User: The target is an acyl-CoA thioesterase from an unclassified bacterium, and the binder is a nanobody, each numbered sequentially along its chain.
Target sequence: MISYTFSTKVFYKDIDKMGIVYYSRYLEFFEQARTETLNNINLKIKNLEILGFYLPVIKVECTYLKSVRLEDIINIKCRIFSIPKSKLRFDYDVYKNDEKVKVASGFTEHAFLNIKKNKPVKPPTSLLNKIKAYF
Starting nanobody: QVQLQESGGGLVQPGGSLRLSCAASGSIISRYLVGWYRQPPGKQREWVATILPSGTLVYADSVKGRFAISRDNAKNTVYLQMNDLKPEDTAVYYCNALRGLRHSWGQGTQVTVSS

In silico complex, binder last:
């Protein structure tokens, strides 16, 4: 299993007129968390792109449990539970108050796309070898 | 869904330059993977260059050093600067925008390089 926790502070750009985090901002928090998760296993997204592979999001789910407000510090635990066969799945749990209060959860699923062919492909062997090291 | 319109094609001498434009409407182009493709006469469509949402640029070997892809977010437009054009660059050029697995294609613009 791969796991990494990304932490950030909520700013004005993240909140709506009711003073709470606007629902779509959680998807951007997920993106930051998965990017850092991949960096932590030496699987930088930019390097994959230079090698001709792209990871488009093809499905997303977010469940909103509790409000988050300006200057709250949130922790996004990002996990990969399985070696990808055709898609890469990230699971997210979002907390506040030093991981004491769960505020949201969700997942993203990503296809592997060959940029040159502009078509979905099986996971690159180099990516699989890096992920397999944690299982 | 994003709509794309190419422009800037034409007739040019070998060694000349053209700049193609892919103007986007209906959505913000910087959110898409945008590629230029070309279809030479009597041949299959082939990939030329791609700009990713991250700003990463990727080129086919045949155009590296001669072509440059770029994006102007204020104009919602992706460009292909084509320099040192050769007769083999003659083709209809298309732009494609991808988000998720959904593609949008432009109608194409003709580039003709003739001596």
């Amino acid at each position: 299993m791969i796991s990494y926790t990304f932490s950030t502070k909520v700013f004005y750009k993240d909140i709506d007129k009711m003073g709470i985090v606007y629902y779509s901002r959680y998807l951007e928090f997920f993106e930051q968390a998965r990017t850092e998760t991949l960096n932590n296993i030496n699987l930088k997204i930019k390097n994959l792109e230079i090698l001709g592979f792209y990871l488009p999001v093809i499905k997303v789910e977010c469940t909103y449990l509790k409000s988050v407000r300006l200057e709250d510090i949130i922790n996004i635990k990002c996990r990969i539970f399985s070696i990808p066969k055709s898609k890469l799945r990230f699971d997210y749990d979002v907390y506040k108050n030093d991981e004491k209060v769960k505020v949201a959860s969700g997942f993203t699923e990503h296809a592997f796309l060959n940029i040159k062919k502009n078509k979905p492909v099986k996971p690159p062997t180099s990516l699989l070898n890096k992920i397999k090291a944690y299982f | 869904q994003v709509q794309l319109q190419e422009s800037g094609g034409g007739l040019v001498q070998p060694g000349g330059s053209l700049r193609l434009s892919c103007a986007a409407s209906g959505s913000i182009i910087s959110r898409y993977l945008v590629g230029w493709y070309r279809q030479p006469p009597g041949k299959q469509r082939e990939w030329v260059a791609t700009i990713l949402p991250s700003g990463t640029l990727v080129y086919a070997d045949s155009v590296k050093g001669r072509f440059a892809i770029s994006r102007d977010n204020a104009k919602n437009t992706v460009y292909l600067q084509m320099n040192d054009l050769k007769p083999e660059d003659t083709a209809v050029y298309y732009c494609n925008a991808l988000r998720g697995l959904r593609h949008s294609w432009g109608q194409g613009t003709q580039v003709t390089v003739s001596s």
Every effect on binding discussed here, like every structure, comes from a computed interface score and not from an experiment. What does the mutant L52F+V58K+L101Y do? The first two positions are in CDR2, the third in CDR3.

Reply: It ranks worse than the starting design, which stays the current lead. In the lead, L52 packs against the target's E49, Y54 and I115, V58 just grazes E49, and L101 sits among I58, A111 and P120. The mutant's modelled pose is too uncertain to show what replaces those contacts. Tyrosine's extra size and polarity may suit L101's apolar surroundings poorly, but the three replacements can't be separated.

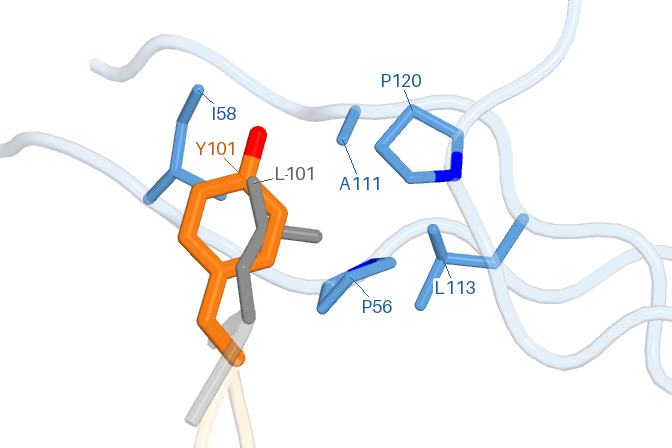
L101Y in the binder, with the old side chain gray, the new one orange and target residues P56, I58, A111, L113 and P120 blue. Here and below, any dashes link polar atoms that lie close in one sampled model; the discussion ignores those that don't recur across predictions.

User: Take L52 alone, then. What about L52I?

Reply: This one is predicted to be harmless, ranking about level with the lead, which doesn't change. I52 still touches E49, Y54 and I115, just as L52 does. The two side chains are equally apolar and alike in size, which probably explains the small effect.

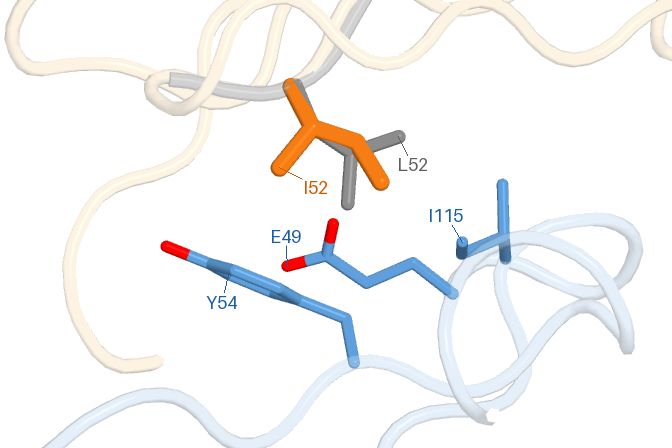
L52I in the binder, near target residues E49, Y54 and I115.

User: And L33D+L52F+P53L, which changes CDR1 as well as CDR2?

Reply: That mutant is a far poorer predicted binder, so the starting design remains the lead. There, L33 and P53 both lie against the target's Y54, while L52 spans E49, Y54 and I115. No reliable pose emerges for the mutant, so its contacts can't explain the drop. A charged aspartate in place of an apolar leucine is a plausible contributor, though nothing here isolates it.

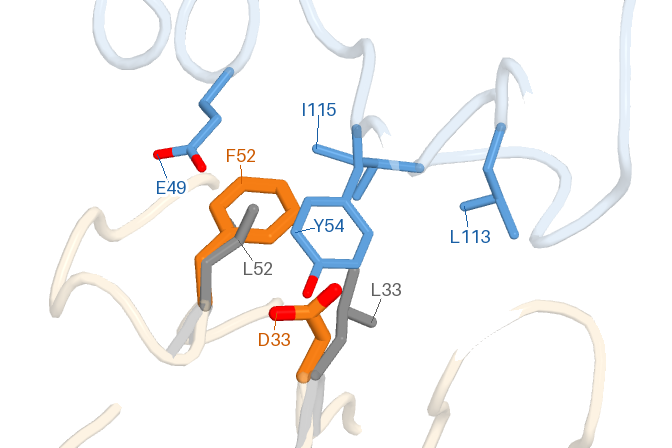
L33D and L52F laid onto the earlier design's pose, with target residues E49, Y54, L113 and I115.

User: What does T50S do, at the start of CDR2?

Reply: It is predicted to strengthen binding, and S50 is carried forward in a new lead. T50 packs against I115 in the target's loop; the smaller S50 hardly reaches it. V58 now leans on I115 instead, while L101 loses A111. Perhaps the smaller side chain leaves room for V58, and since this is a single replacement, the gain belongs to it in this setting.

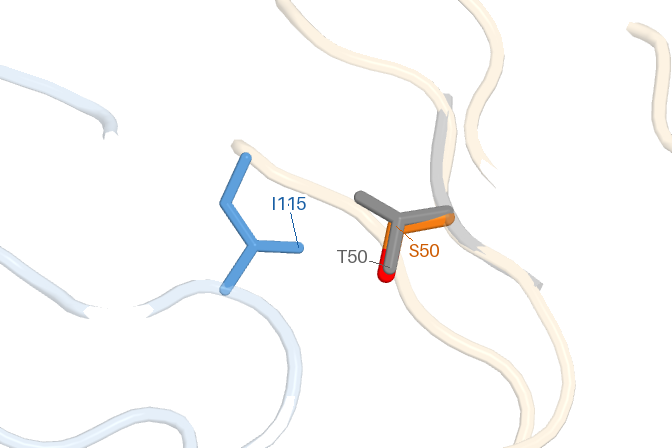
T50S in the binder, beside target residue I115.

User: On that lead, how does L33I+H103N fare?

Reply: It ranks far worse, and the lead with S50 stays. I33 keeps Y54 and adds I115, and N103 keeps the hydrogen bond H103 makes to N118 but not its packing there. The losses lie elsewhere: Y37's hydrogen bond to N118, W47's contact with I115 and L52's with Y54. Those may outweigh what I33 gains, but the pair doesn't show which replacement is responsible.

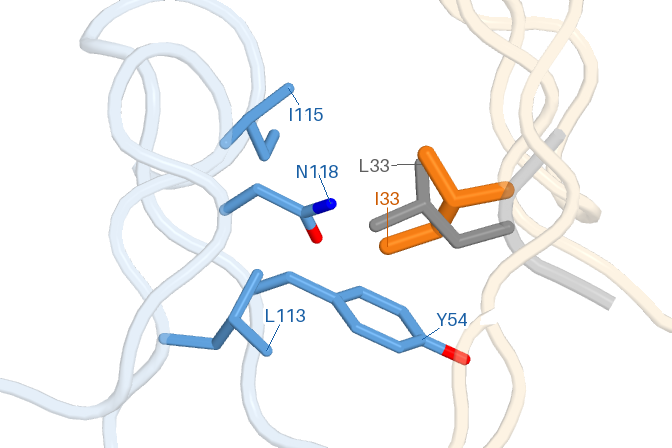
L33I in the binder, near target residues Y54, L113, I115 and N118.

User: Suppose L33I is paired with L101M instead?

Reply: Binding is predicted to be much weaker, so the lead is unchanged. In that lead L33 meets Y54, and L101 meets I58 and P120. The mutant's pose can't be trusted, so the contacts offer no explanation. Methionine is still apolar, so a simple loss of greasy character doesn't account for it either.

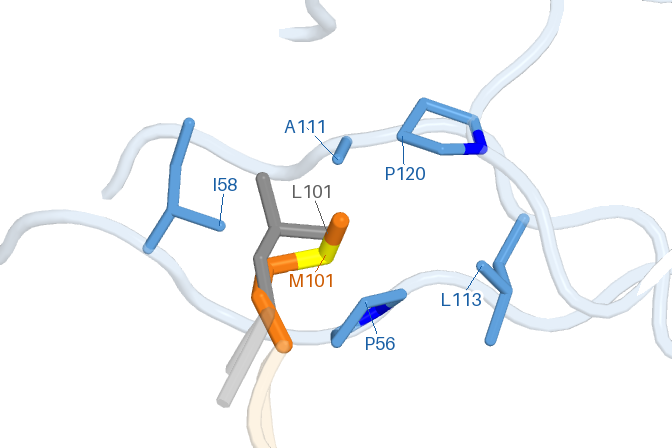
L101M in the binder, near target residues P56, I58, A111, L113 and P120.

User: And L33D+L52V?

Reply: The pair is computed to be unfavorable, and the lead holds. The model moves the nanobody to a different patch of the target. D33 forms a salt bridge with R79, a hydrogen bond with S3 and a contact with M1, while V52 packs against M1, R79 and F81. Aspartate's negative charge probably favors R79 over the Y54 that L33 touches. That new partnership doesn't make up for leaving the original site.

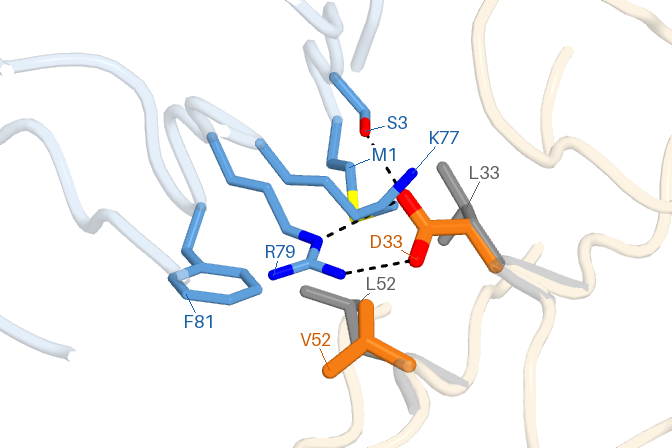
L33D and L52V in the mutant's own pose, with the old binder laid over it and target residues M1, S3, K77, R79 and F81.

User: What about P53A+N96D, one replacement in CDR2 and one in CDR3?

Reply: This mutant ranks worse, leaving the lead as it was. P53 rests on Y54, but the smaller A53 has no steady contact with the target. N96 hydrogen-bonds to N118, whereas D96 scarcely meets it. V58 also loses I115. Lost contact at both sites fits the result, without dividing the blame.

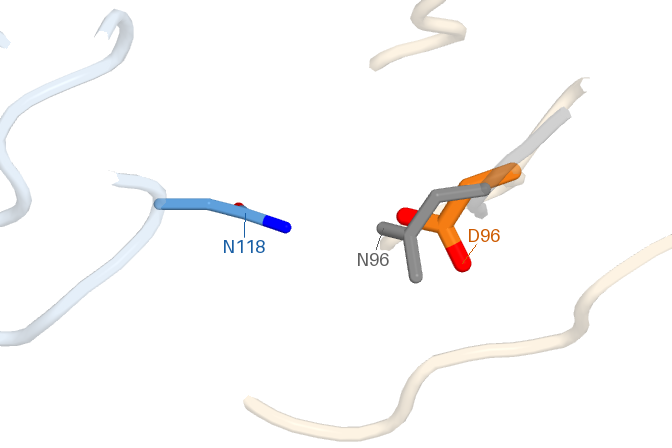
N96D in the binder, near target residue N118.

User: Now L33I+L52F+L101M, again on the lead with S50?

Reply: It is a better predicted binder, and all three replacements enter the new lead. I33 touches Y54 and I115, F52 packs against E49 and I115, and M101 reaches I58, A111 and L113. The backbone of G100 gains a hydrogen bond to Y54, and Y37's moves from N118 to the backbone of I115. W47 loses I115, and P53 loses Y54.

L33I+L101M without L52F ranked far worse, so F52 makes the difference in this combination. Its broad aromatic ring may suit the apolar I115.

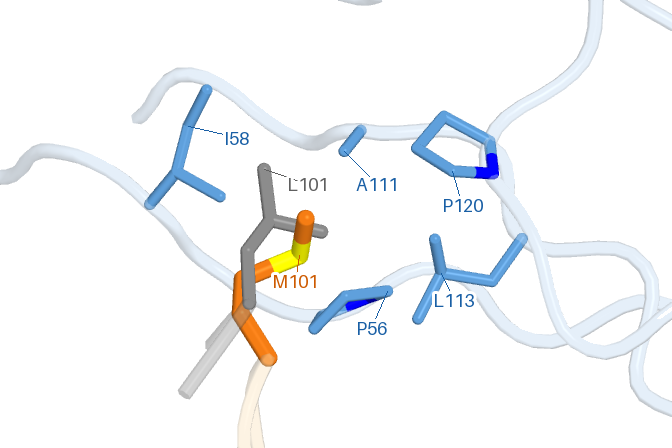
L101M in the binder, near target residues P56, I58, A111, L113 and P120.

User: With I33, S50, F52 and M101 in place, what does V58I+H103N do?

Reply: The pair is predicted to be helpful, so I58 and N103 join the lead. V58 packs against I50 on a target helix; I58 keeps that contact and adds I115. N103 preserves the hydrogen bond to N118, while T56 loses its touch on I50. Isoleucine's larger apolar side chain could account for the added contact, though the gain can't be assigned to either replacement alone.

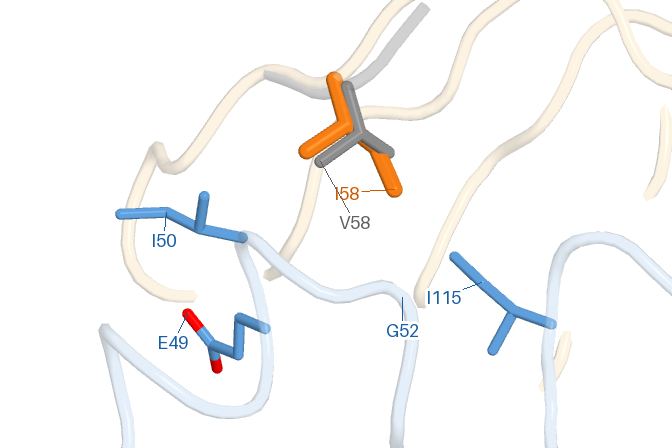
V58I in the binder, near target residues E49, I50, G52 and I115.

User: Does S50T+L57I change anything?

Reply: Very little: it ranks about the same, and the lead stays put. T50 packs against I115 again, where S50 only brushes it, and Y37 gains contact with N118. Neither L57 nor I57 holds a steady contact with the target. So the earlier advantage of serine over threonine may depend on its surroundings, although L57I could be masking an effect.

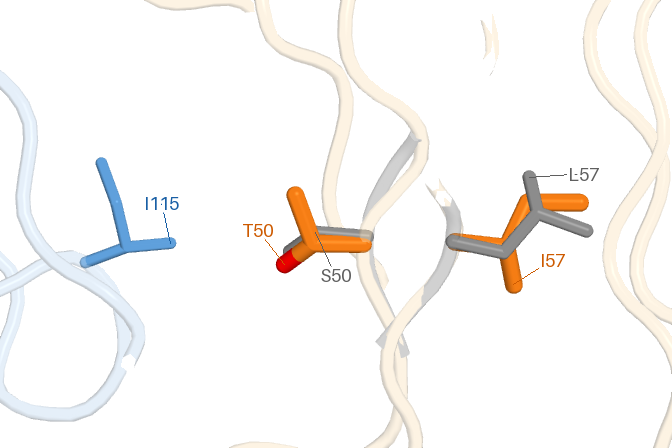
S50T and L57I in the binder, near target residue I115.

User: How about N103L, in CDR3?

Reply: No real change is predicted, and N103 stays in the lead. L103 can't make the side-chain hydrogen bond to N118, but it packs there instead. Y37 gains a hydrogen bond to N118, and M101 lets go of A111. These gains and losses may roughly cancel.

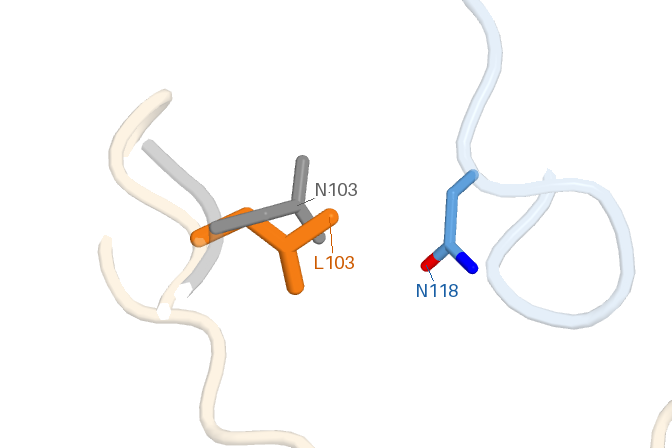
N103L in the binder, near target residue N118.

User: And L98N+G100R+N103E, all in CDR3?

Reply: The trio is predicted to be strongly harmful, so the lead survives. L98 packs against Y54 and L113; N98 gives that up for a hydrogen bond to N118. R100 loses the backbone hydrogen bond to Y54 and only skims P56. E103 still hydrogen-bonds to N118, but M101 loses I58 and L113. Swapping apolar contact for polar groups probably hurts here, with no single culprit identified.

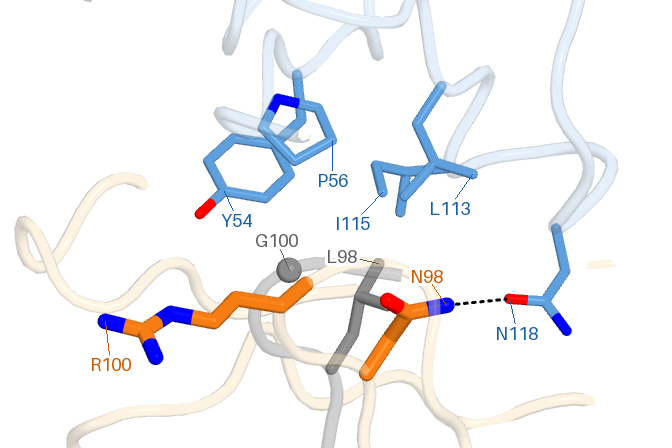
L98N and G100R in the binder, near target residues Y54, P56, L113, I115 and N118.

User: What if I33 becomes tryptophan, I33W?

Reply: It ranks far worse, and I33 is kept. W33 still packs against I115 but loses Y54, while Y37 gains contact with N118. Tryptophan is apolar enough, so its bulk is the likelier problem. As a lone replacement, it takes the whole blame.

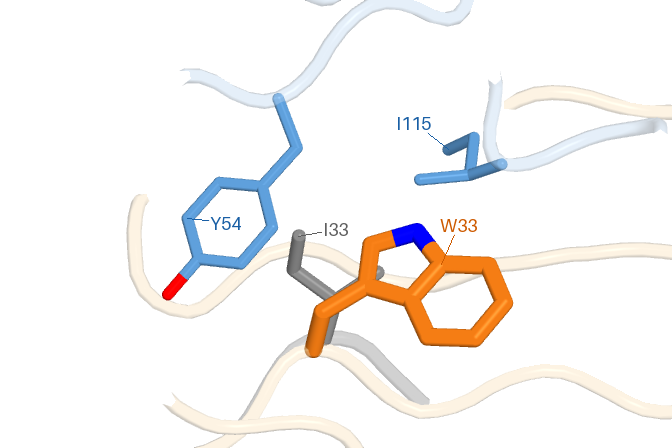
I33W in the binder, near target residues Y54 and I115.

User: And N103S?

Reply: It is computed to be neutral, so the lead doesn't move. S103 is shorter and makes only slight contact with N118, without N103's hydrogen bond. That bond therefore seems to add little to the predicted binding.

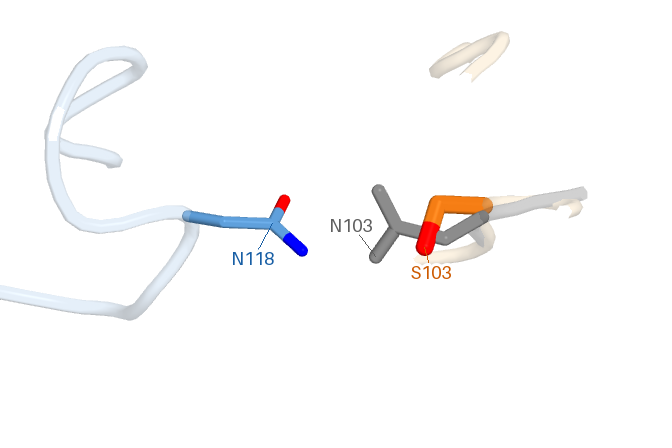
N103S in the binder, near target residue N118.

User: Which design is best overall?

Reply: The best is the lead carrying L33I, T50S, L52F, V58I, L101M and H103N, which ranks far better than the starting design.
Best design: QVQLQESGGGLVQPGGSLRLSCAASGSIISRYIVGWYRQPPGKQREWVASIFPSGTLIYADSVKGRFAISRDNAKNTVYLQMNDLKPEDTAVYYCNALRGMRNSWGQGTQVTVSS

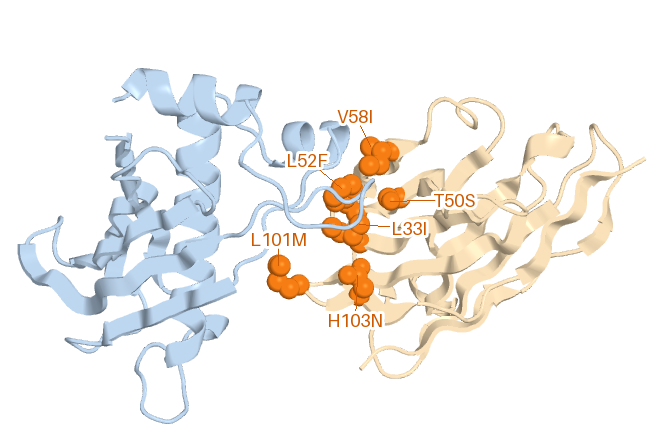
The whole complex, with the target pale blue, the nanobody pale orange and the side chains that differ from the start shown as orange spheres.

User: So what does this target want from a binder?

Reply: The predictions favor an apolar surface facing Y54, I115, L113, A111 and I58, edged by a few hydrogen bonds.

Position 33 favors a mid-sized apolar side chain. Tryptophan is predicted to be harmful there, and aspartate appears only in losing combinations. Isoleucine works in the final setting, but two earlier pairs containing it rank far worse. Position 52 favors an apolar side chain, with phenylalanine decisive alongside I33 and M101. Position 58 favors isoleucine, which touches I50 and I115, though it was tested only together with H103N.

In CDR3, L98 and M101 supply apolar contact, and G100 offers its backbone to Y54. Polar or bulky replacements at these three positions appear only in mutants that rank worse, always alongside other changes. S54 and T56 hydrogen-bond to E49, but neither was varied.

Position 103 is forgiving: asparagine, leucine and serine rank about equally. Position 50 should stay small, with serine better than threonine early on and no clear difference later.

The main things to avoid are charge at 33, excess bulk at 33, and trading CDR3's apolar contacts for polar ones. Replacements are also best judged together, since L33I+L101M is predicted to fail without L52F and succeed with it.